# Designing a minibinder against Cmr5

This site on Cmr5, a bacterial CRISPR type III-B/RAMP module-associated protein, mixes oily and polar chemistry on one helical surface. Leucine, isoleucine, methionine and phenylalanine lie among asparagines, serines and lysines, so a binder has to cover hydrophobic groups while compensating any polar groups it cuts off from water.

Target sequence: MAQTLEQQRAQDAWDKCATYSKEQVNIAKSLPALIMNSGLMQVLAFAHQKKGNHENVAEQLRAWLSNRFPHVLPSSDFAAFMEALMKLEHAQDYQAINAEAFAWLKWLRQLAAARKGGE

Starting minibinder, 70 residues: SESDEERERRMKRILEEDIMGVADLSQLLRDAIERGDPEDAETYLRFVIGMIRRFIRDFEEFVRFRRRRQ

Backbone model:
């Protein structure tokens, strides 16, 4: 039987946070608040500019979103991803992408904290 | 359509999420201070302030909703 979407979100987050440092855990925990405050595009740009652990976590979010919406987000590469977001023709696509980001980040923040605390 | 009870529960969840966001952003600020990174610390402080402003707006909306029901 195929995994549900919720199972897929959790599995992807679990696998990606396996080797997170303390800083990466804290970044992952803060991403929902950053996106609520500044918006998805601005946060992705901020994380890319900071490089290092911020970009590593942000790239993982982009990769998940590209996997979920391959027809409008075909690449997780930063420049291609941002250009694709700027070119979205329908507000409902942007809303769906944002909702998916929050749904995946909910698992990422919980599982990252749990895995780090279990070490 | 949303009942008053459902709207109140939704508003309380939003306030809780705002409070958690302040705490999570504050942790990034604490980490930046601990490692001696003043540029990051200034950035995260501005994010904390923005989140507090969001919380204040949501809290004021909640108070207005509660007063209307009285």
């Amino acid at each position: 039987m195929a995994q549900t979407l919720e199972q897929q979100r959790a599995q992807d987050a679990w696998d990606k946070c396996a080797t997170y440092s303390k800083e990466q855990v804290n970044i992952a925990k803060s991403l929902p608040a950053l996106i609520m405050n500044s918006g998805l595009m601005q946060v992705l740009a901020f994380a890319h500019q900071k490089k290092g652990n911020h970009e590593n976590v942000a790239e993982q979010l982009r990769a998940w979103l590209s996997n979920r919406f391959p027809h409008v987000l075909p690449s997780s590469d930063f420049a291609a991803f941002m250009e694709a977001l700027m070119k979205l023709e329908h507000a409902q696509d942007y809303q769906a992408i944002n909702a998916e980001a929050f749904a995946w980040l909910k698992w990422l923040r919980q599982l990252a904290a749990a895995r780090k605390g279990g070490e | 359509s949303e009942s008053d009870e459902e709207r109140e529960r939704r508003m309380k969840r939003i306030l809780e999420e705002d409070i958690m966001g302040v705490a999570d952003l504050s942790q990034l600020l604490r980490d930046a201070i601990e490692r001696g990174d003043p540029e990051d610390a200034e950035t995260y402080l501005r994010f904390v302030i923005g989140m507090i402003r969001r919380f204040i707006r949501d809290f004021e909306e909640f108070v207005r909703f509660r007063r209307r029901r009285q």

The structures and the effects of mutations described here both come from computational prediction and assessment of the interface, not from measurement.

On helix 1 of the starting binder, L25 and L28 supply hydrophobic packing, Q27 and D31 meet target N26, and D24 pairs with target R109. On helix 2, T43, Y44 and F47 gather around target F46, while D40 pairs with target K50 and R54 reaches target M36. Every mutation is in the binder, and each variant is built on and compared with the incumbent, the best design so far.

Variant 1. R54→W weakens predicted binding. The arginine on helix 2 lies against target M36 and hydrogen bonds to its backbone. With tryptophan the binder cannot be placed reliably, so its new contacts are unknown. A rigid indole probably cannot reproduce the reach and bonding geometry of arginine. The starting design remains the incumbent.

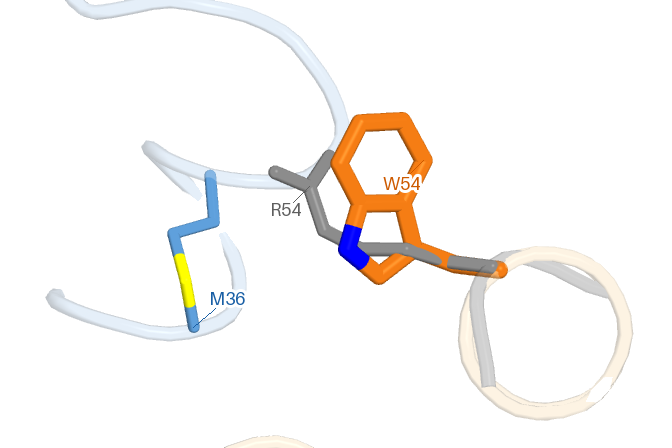
R54→W beside target M36, with the variant laid onto the earlier pose, the old side chain in gray, the new one in orange and the target in blue. These views use one predicted model apiece and draw its polar contacts as dashes; the description keeps to bonds found in a majority of the models.

Variant 2. With F47→Q, predicted affinity rises sharply. The phenylalanine on helix 2 rests against target L34 and F46. Glutamine gives up F46 but keeps L34, and it hydrogen bonds to target N37 and S38, with a backbone hydrogen bond to N37 as well. Elsewhere, binder D24 gains a salt bridge to target K29 and a backbone hydrogen bond to target S30, and binder M51 settles against target A33. The amide appears to satisfy polar groups that a phenyl ring cannot. This variant becomes the incumbent.

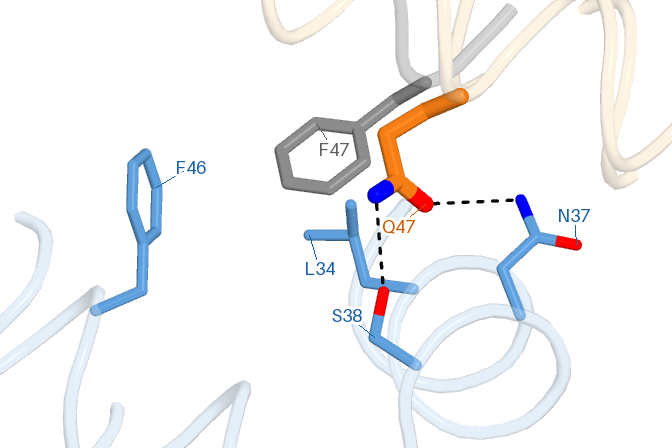
F47→Q with target L34, N37, S38 and F46.

Variant 3. M51→N makes the modelled interaction weaker. Methionine at this helix 2 position covers target A33 and M36, whereas the shorter, polar asparagine only grazes target A33 and N37. Binder R54 also trades its hydrogen bond to the target M36 backbone for one to N37. Lost hydrophobic packing, the altered arginine contact or both may be responsible, and methionine stays.

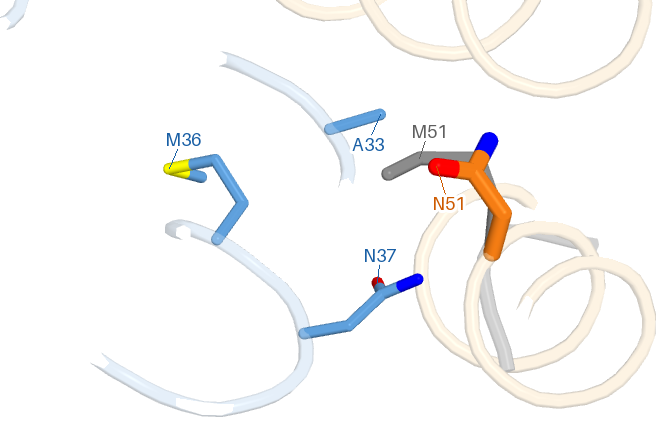
M51→N with target A33, M36 and N37.

Variant 4. E17→D leaves predicted affinity about where it is. Neither acid makes a lasting contact with the target from this helix 1 position, and the charge is conserved. Binder M51 loses its packing against target M36 at no evident cost. The mutation is not carried forward.

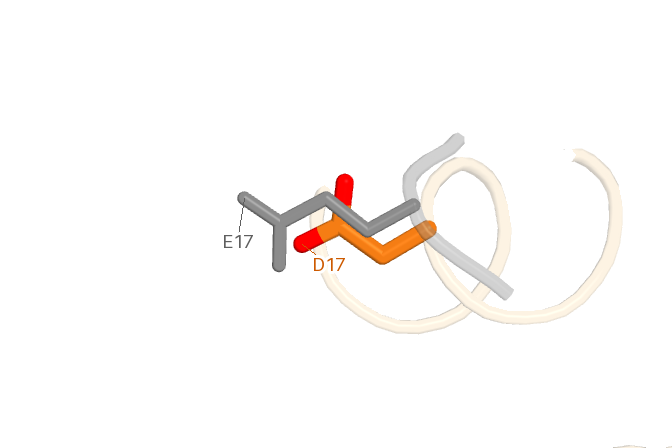
E17→D, with no target residue close enough to be drawn.

Variant 5. Y44→F + I56→V strengthens predicted binding. On helix 2, phenylalanine keeps the tyrosine's packing against target F46 but, lacking the hydroxyl, loses the hydrogen bond to target H54. Position 56 has no stable target contact with either side chain. The hydrogen bond thus looks dispensable, although the contacts do not explain the gain and neither mutation is tested alone. Both pass into the new incumbent.

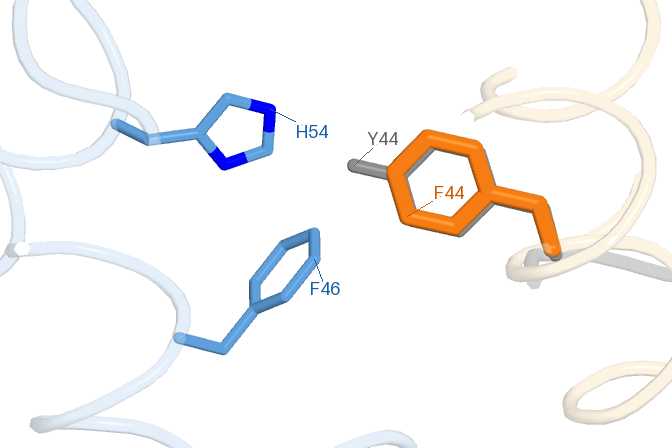
Y44→F with target F46 and H54.

Variant 6. After M51→W, the modelled interaction gets much weaker. The incumbent's methionine sits against target A33, while tryptophan spreads across target A33, M36 and N37, and binder R35 gains a salt bridge to target E23. These added contacts do not account for the loss. One possibility is that the bulky ring fits only with strain where a flexible chain fits easily. The incumbent stands.

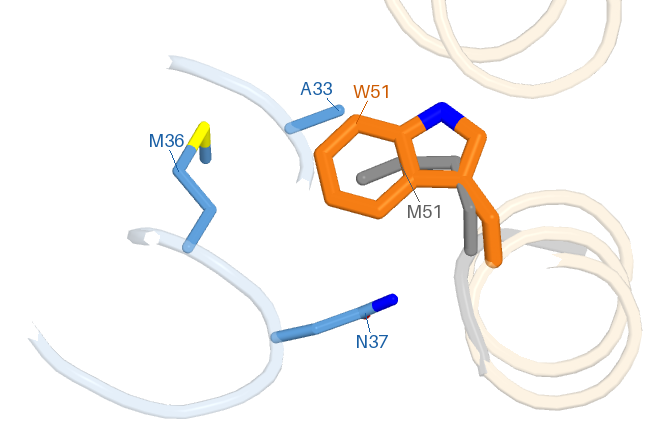
M51→W beside target A33, M36 and N37.

Variant 7. R54→M brings a steep fall in predicted affinity. No dependable arrangement of the complex emerges to compare with the arginine's hold on target M36. Methionine is long and flexible, but its side chain has neither a charge nor a hydrogen bond donor, which suggests that packing alone is not enough here. Arginine is retained.

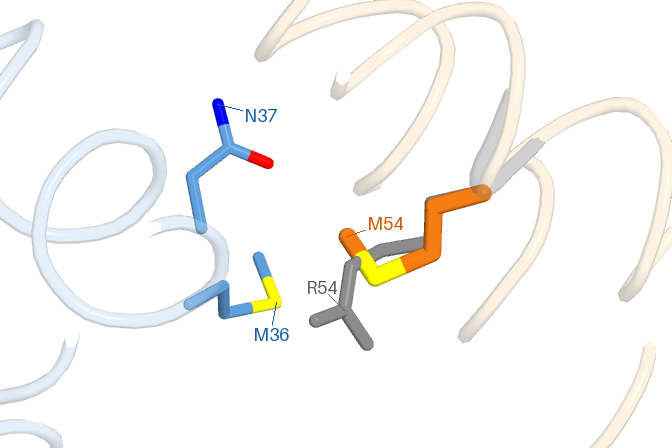
R54→M laid onto the earlier pose, near target M36 and N37.

Variant 8. With M20→E, predicted binding is essentially unchanged. The methionine on helix 1 only brushes target R109, and glutamate forms a salt bridge with it. An ion pair at the edge of an interface may return little more than it costs to draw the charges away from water. The incumbent keeps its methionine.

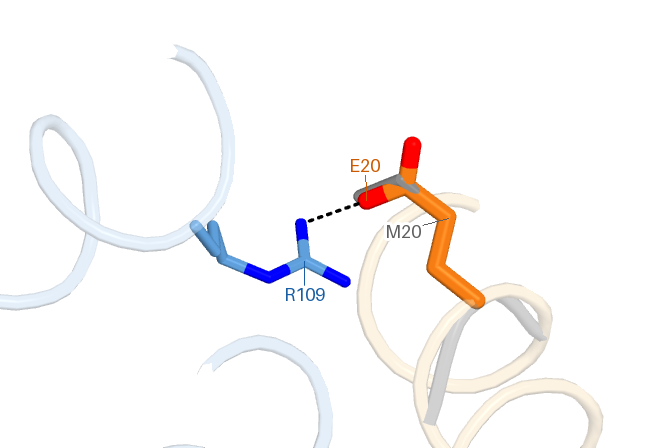
M20→E with target R109.

Variant 9. D31→Q + R54→N makes predicted binding far weaker. In the incumbent, D31 on helix 1 hydrogen bonds to target N26, and R54 to the backbone of target M36. The variant's placement is too uncertain to read contacts from. Both mutations remove a charge, and asparagine is probably too short to stand in for arginine, but their shares of the loss cannot be separated. Neither is kept.

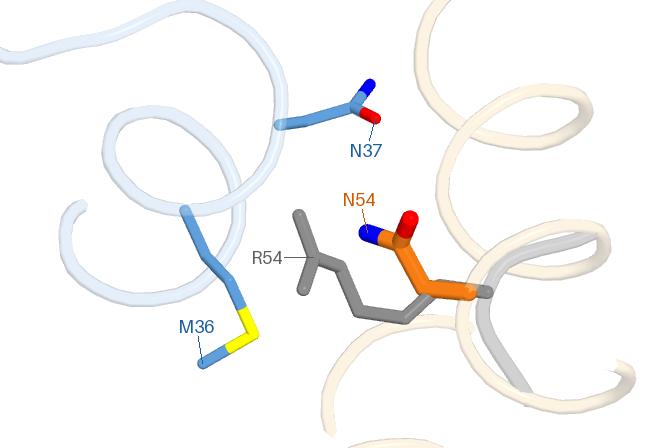
R54→N with target M36 and N37.

Variant 10. For D31→N + Q47→M, predicted affinity falls a long way. The incumbent's D31 bonds to target N26, and its Q47 touches target L34 while bonding to N37 and S38. The variant yields no trustworthy model of the complex. Methionine is close to glutamine in size but lacks the amide, a plausible cause of the loss, though the change at position 31 may contribute. Both mutations are dropped.

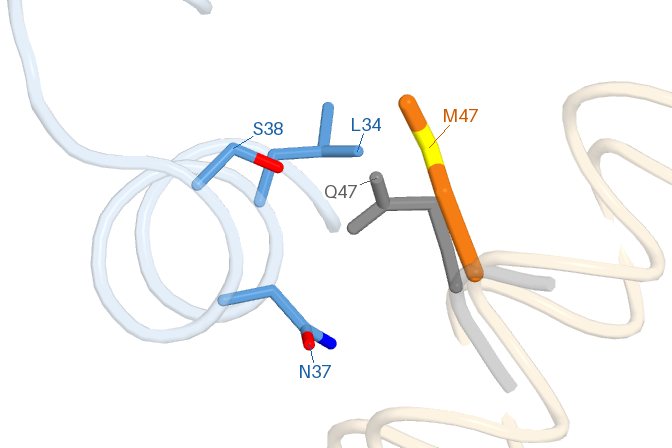
Q47→M with target L34, N37 and S38.

Variant 11. D24→N + F44→V greatly weakens the modelled interaction. On helix 1, the neutral asparagine makes backbone hydrogen bonds with target K29 and S30 but loses the aspartate's salt bridges to target K29 and R109. On helix 2, valine no longer reaches target F46. Binder Q27 and L28 also lose their packing against target N26 and S30, respectively. New contacts from binder E17 to target R109 and from binder D40 to target K50 evidently do not compensate. The missing charge and the missing ring could each matter, and the incumbent is unchanged.

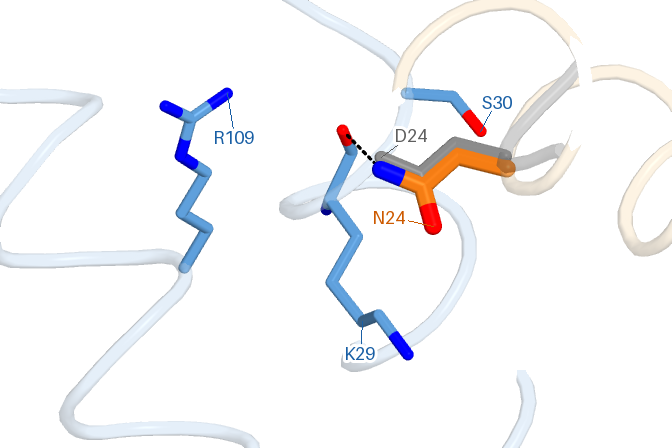
D24→N with target K29, S30 and R109.

Variant 12. With Q47→F + M51→A, predicted binding is much weaker. Phenylalanine returns to target L34 and F46 at the expense of the hydrogen bonds to N37 and S38, while alanine leaves target A33 and hardly reaches N37. Binder R54 gains a hydrogen bond to target N37, and binder D24 loses its backbone hydrogen bond to target S30. The result agrees with variant 2 in favoring glutamine at 47, though shortening residue 51 may add to the damage. The pair is discarded.

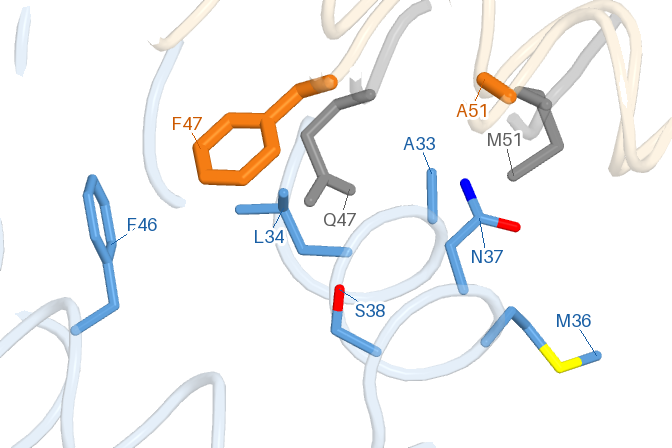
Q47→F + M51→A with target A33, L34, M36, N37, S38 and F46.

Variant 13. R54→E lowers predicted affinity severely. The arginine's contacts with target M36 give way to a complex that cannot be modelled with confidence. Glutamate reverses the charge and cannot donate a hydrogen bond to a backbone carbonyl, so it is likely a poor partner for this spot. Position 54 remains arginine.

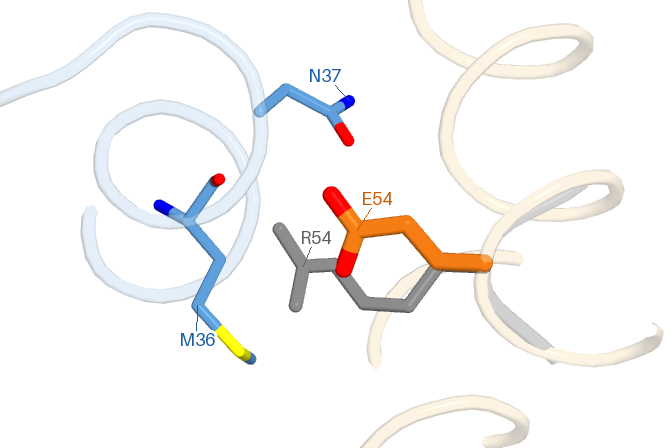
R54→E laid onto the earlier pose, near target M36 and N37.

Variant 14. With R54→Q, the modelled interaction gets weaker. Glutamine makes no persistent contact with the target, so both the packing against target M36 and the bond to its backbone disappear. Since an amide can donate hydrogen bonds, the arginine's advantage probably involves its length, its positive charge or both. The incumbent stays.

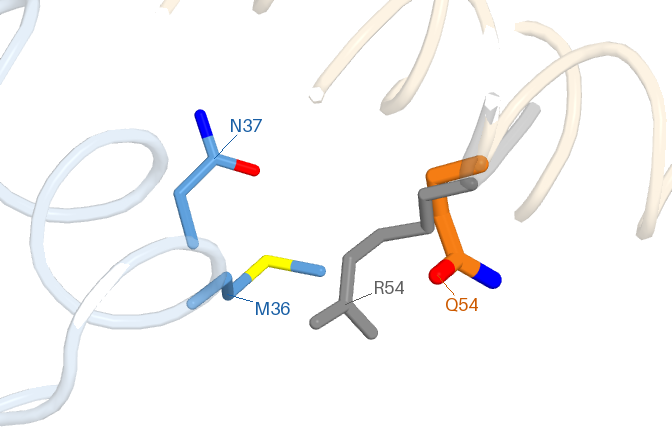
R54→Q with target M36 and N37.

Variant 15. M20→G + Q27→H causes a large drop in predicted affinity. On helix 1, glycine loses the methionine's faint contact with target R109. Histidine only skims target N26 and K29 where glutamine sits against N26, and binder D24 stops packing against target S30. The ring may fit poorly, and glycine may loosen the helix, but the two effects are not distinguished. Neither mutation is adopted.

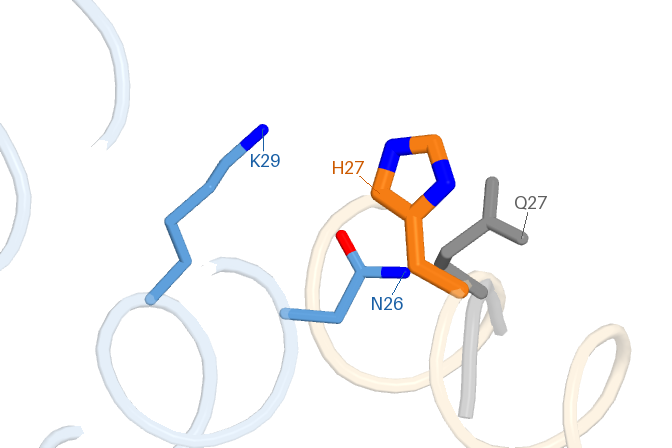
Q27→H with target N26 and K29.

Variant 16. M20→Q + G50→A raises predicted affinity. Glutamine gives up the marginal contact with target R109, and alanine on helix 2 just grazes target N37, as glycine does, so the contacts offer no explanation. Alanine favors a helix more than glycine and might steady the segment bearing binder Q47, M51 and R54, but neither mutation can be credited alone. This variant takes over as the incumbent.

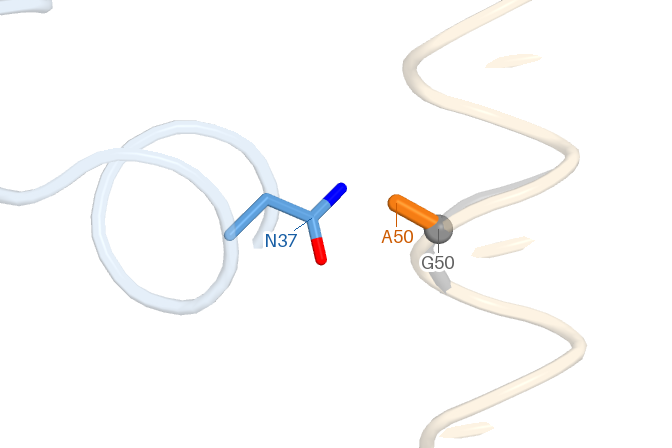
G50→A with target N37.

Variant 17. D24→N + L28→Q gives weaker predicted binding. Asparagine bonds to the backbone of target K29 but loses the salt bridge to that residue and the contacts with target S30. The leucine on helix 1 lies across target N26, I27 and S30, whereas glutamine leaves I27 and hydrogen bonds to S30 and the N26 backbone. Binder F44 gains contact with target L34, and binder Q27 loses its packing against target N26. The new hydrogen bonds seem not to repay the lost charge and hydrophobic cover, and the incumbent holds.

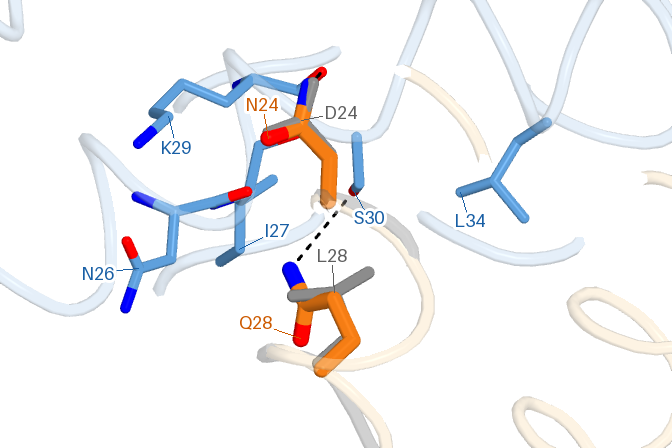
D24→N + L28→Q with target N26, I27, K29, S30 and L34.

The best design overall is variant 16, which differs from the start by M20→Q + Y44→F + F47→Q + G50→A + I56→V. Its predicted binding is far stronger than that of the starting design, and its interface is modelled with confidence.

Final sequence: SESDEERERRMKRILEEDIQGVADLSQLLRDAIERGDPEDAETFLRQVIAMIRRFVRDFEEFVRFRRRRQ

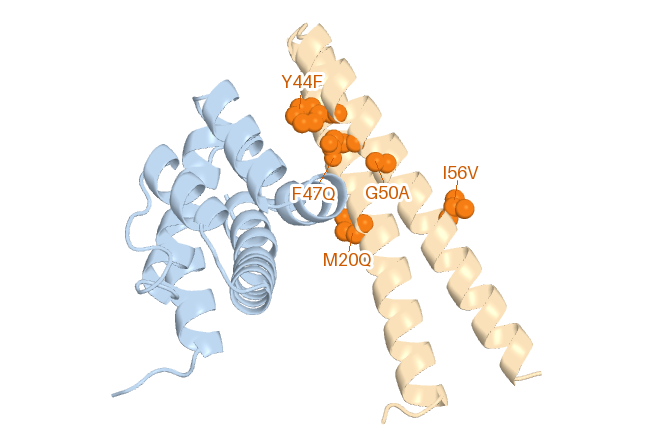
The whole final complex, with the target in pale blue, the binder in pale orange and the side chains that differ from the start as orange spheres.

Against this target, the predictions favor long polar side chains placed beside hydrophobic packing. The clearest preferences are on binder helix 2: glutamine at 47 to bond with target N37 and S38, arginine at 54 to reach the target M36 backbone, and methionine at 51 to cover target A33. Every tested replacement of binder R54 lowers predicted affinity, as does either a short amide or a bulky indole at 51.

Paired mutations give less direct support to an acid at binder position 24 facing target K29, glutamine at 27 and aspartate at 31 beside target N26, leucine at 28 over target I27, phenylalanine at 44 against target F46, and alanine at 50. Binder L25, D40 and T43 complete the interface but are untested. The predictions argue against a hydrophobic residue at 47, and against adding contacts for their own sake, since neither a peripheral salt bridge at 20 nor a larger ring at 51 strengthens the modelled interaction.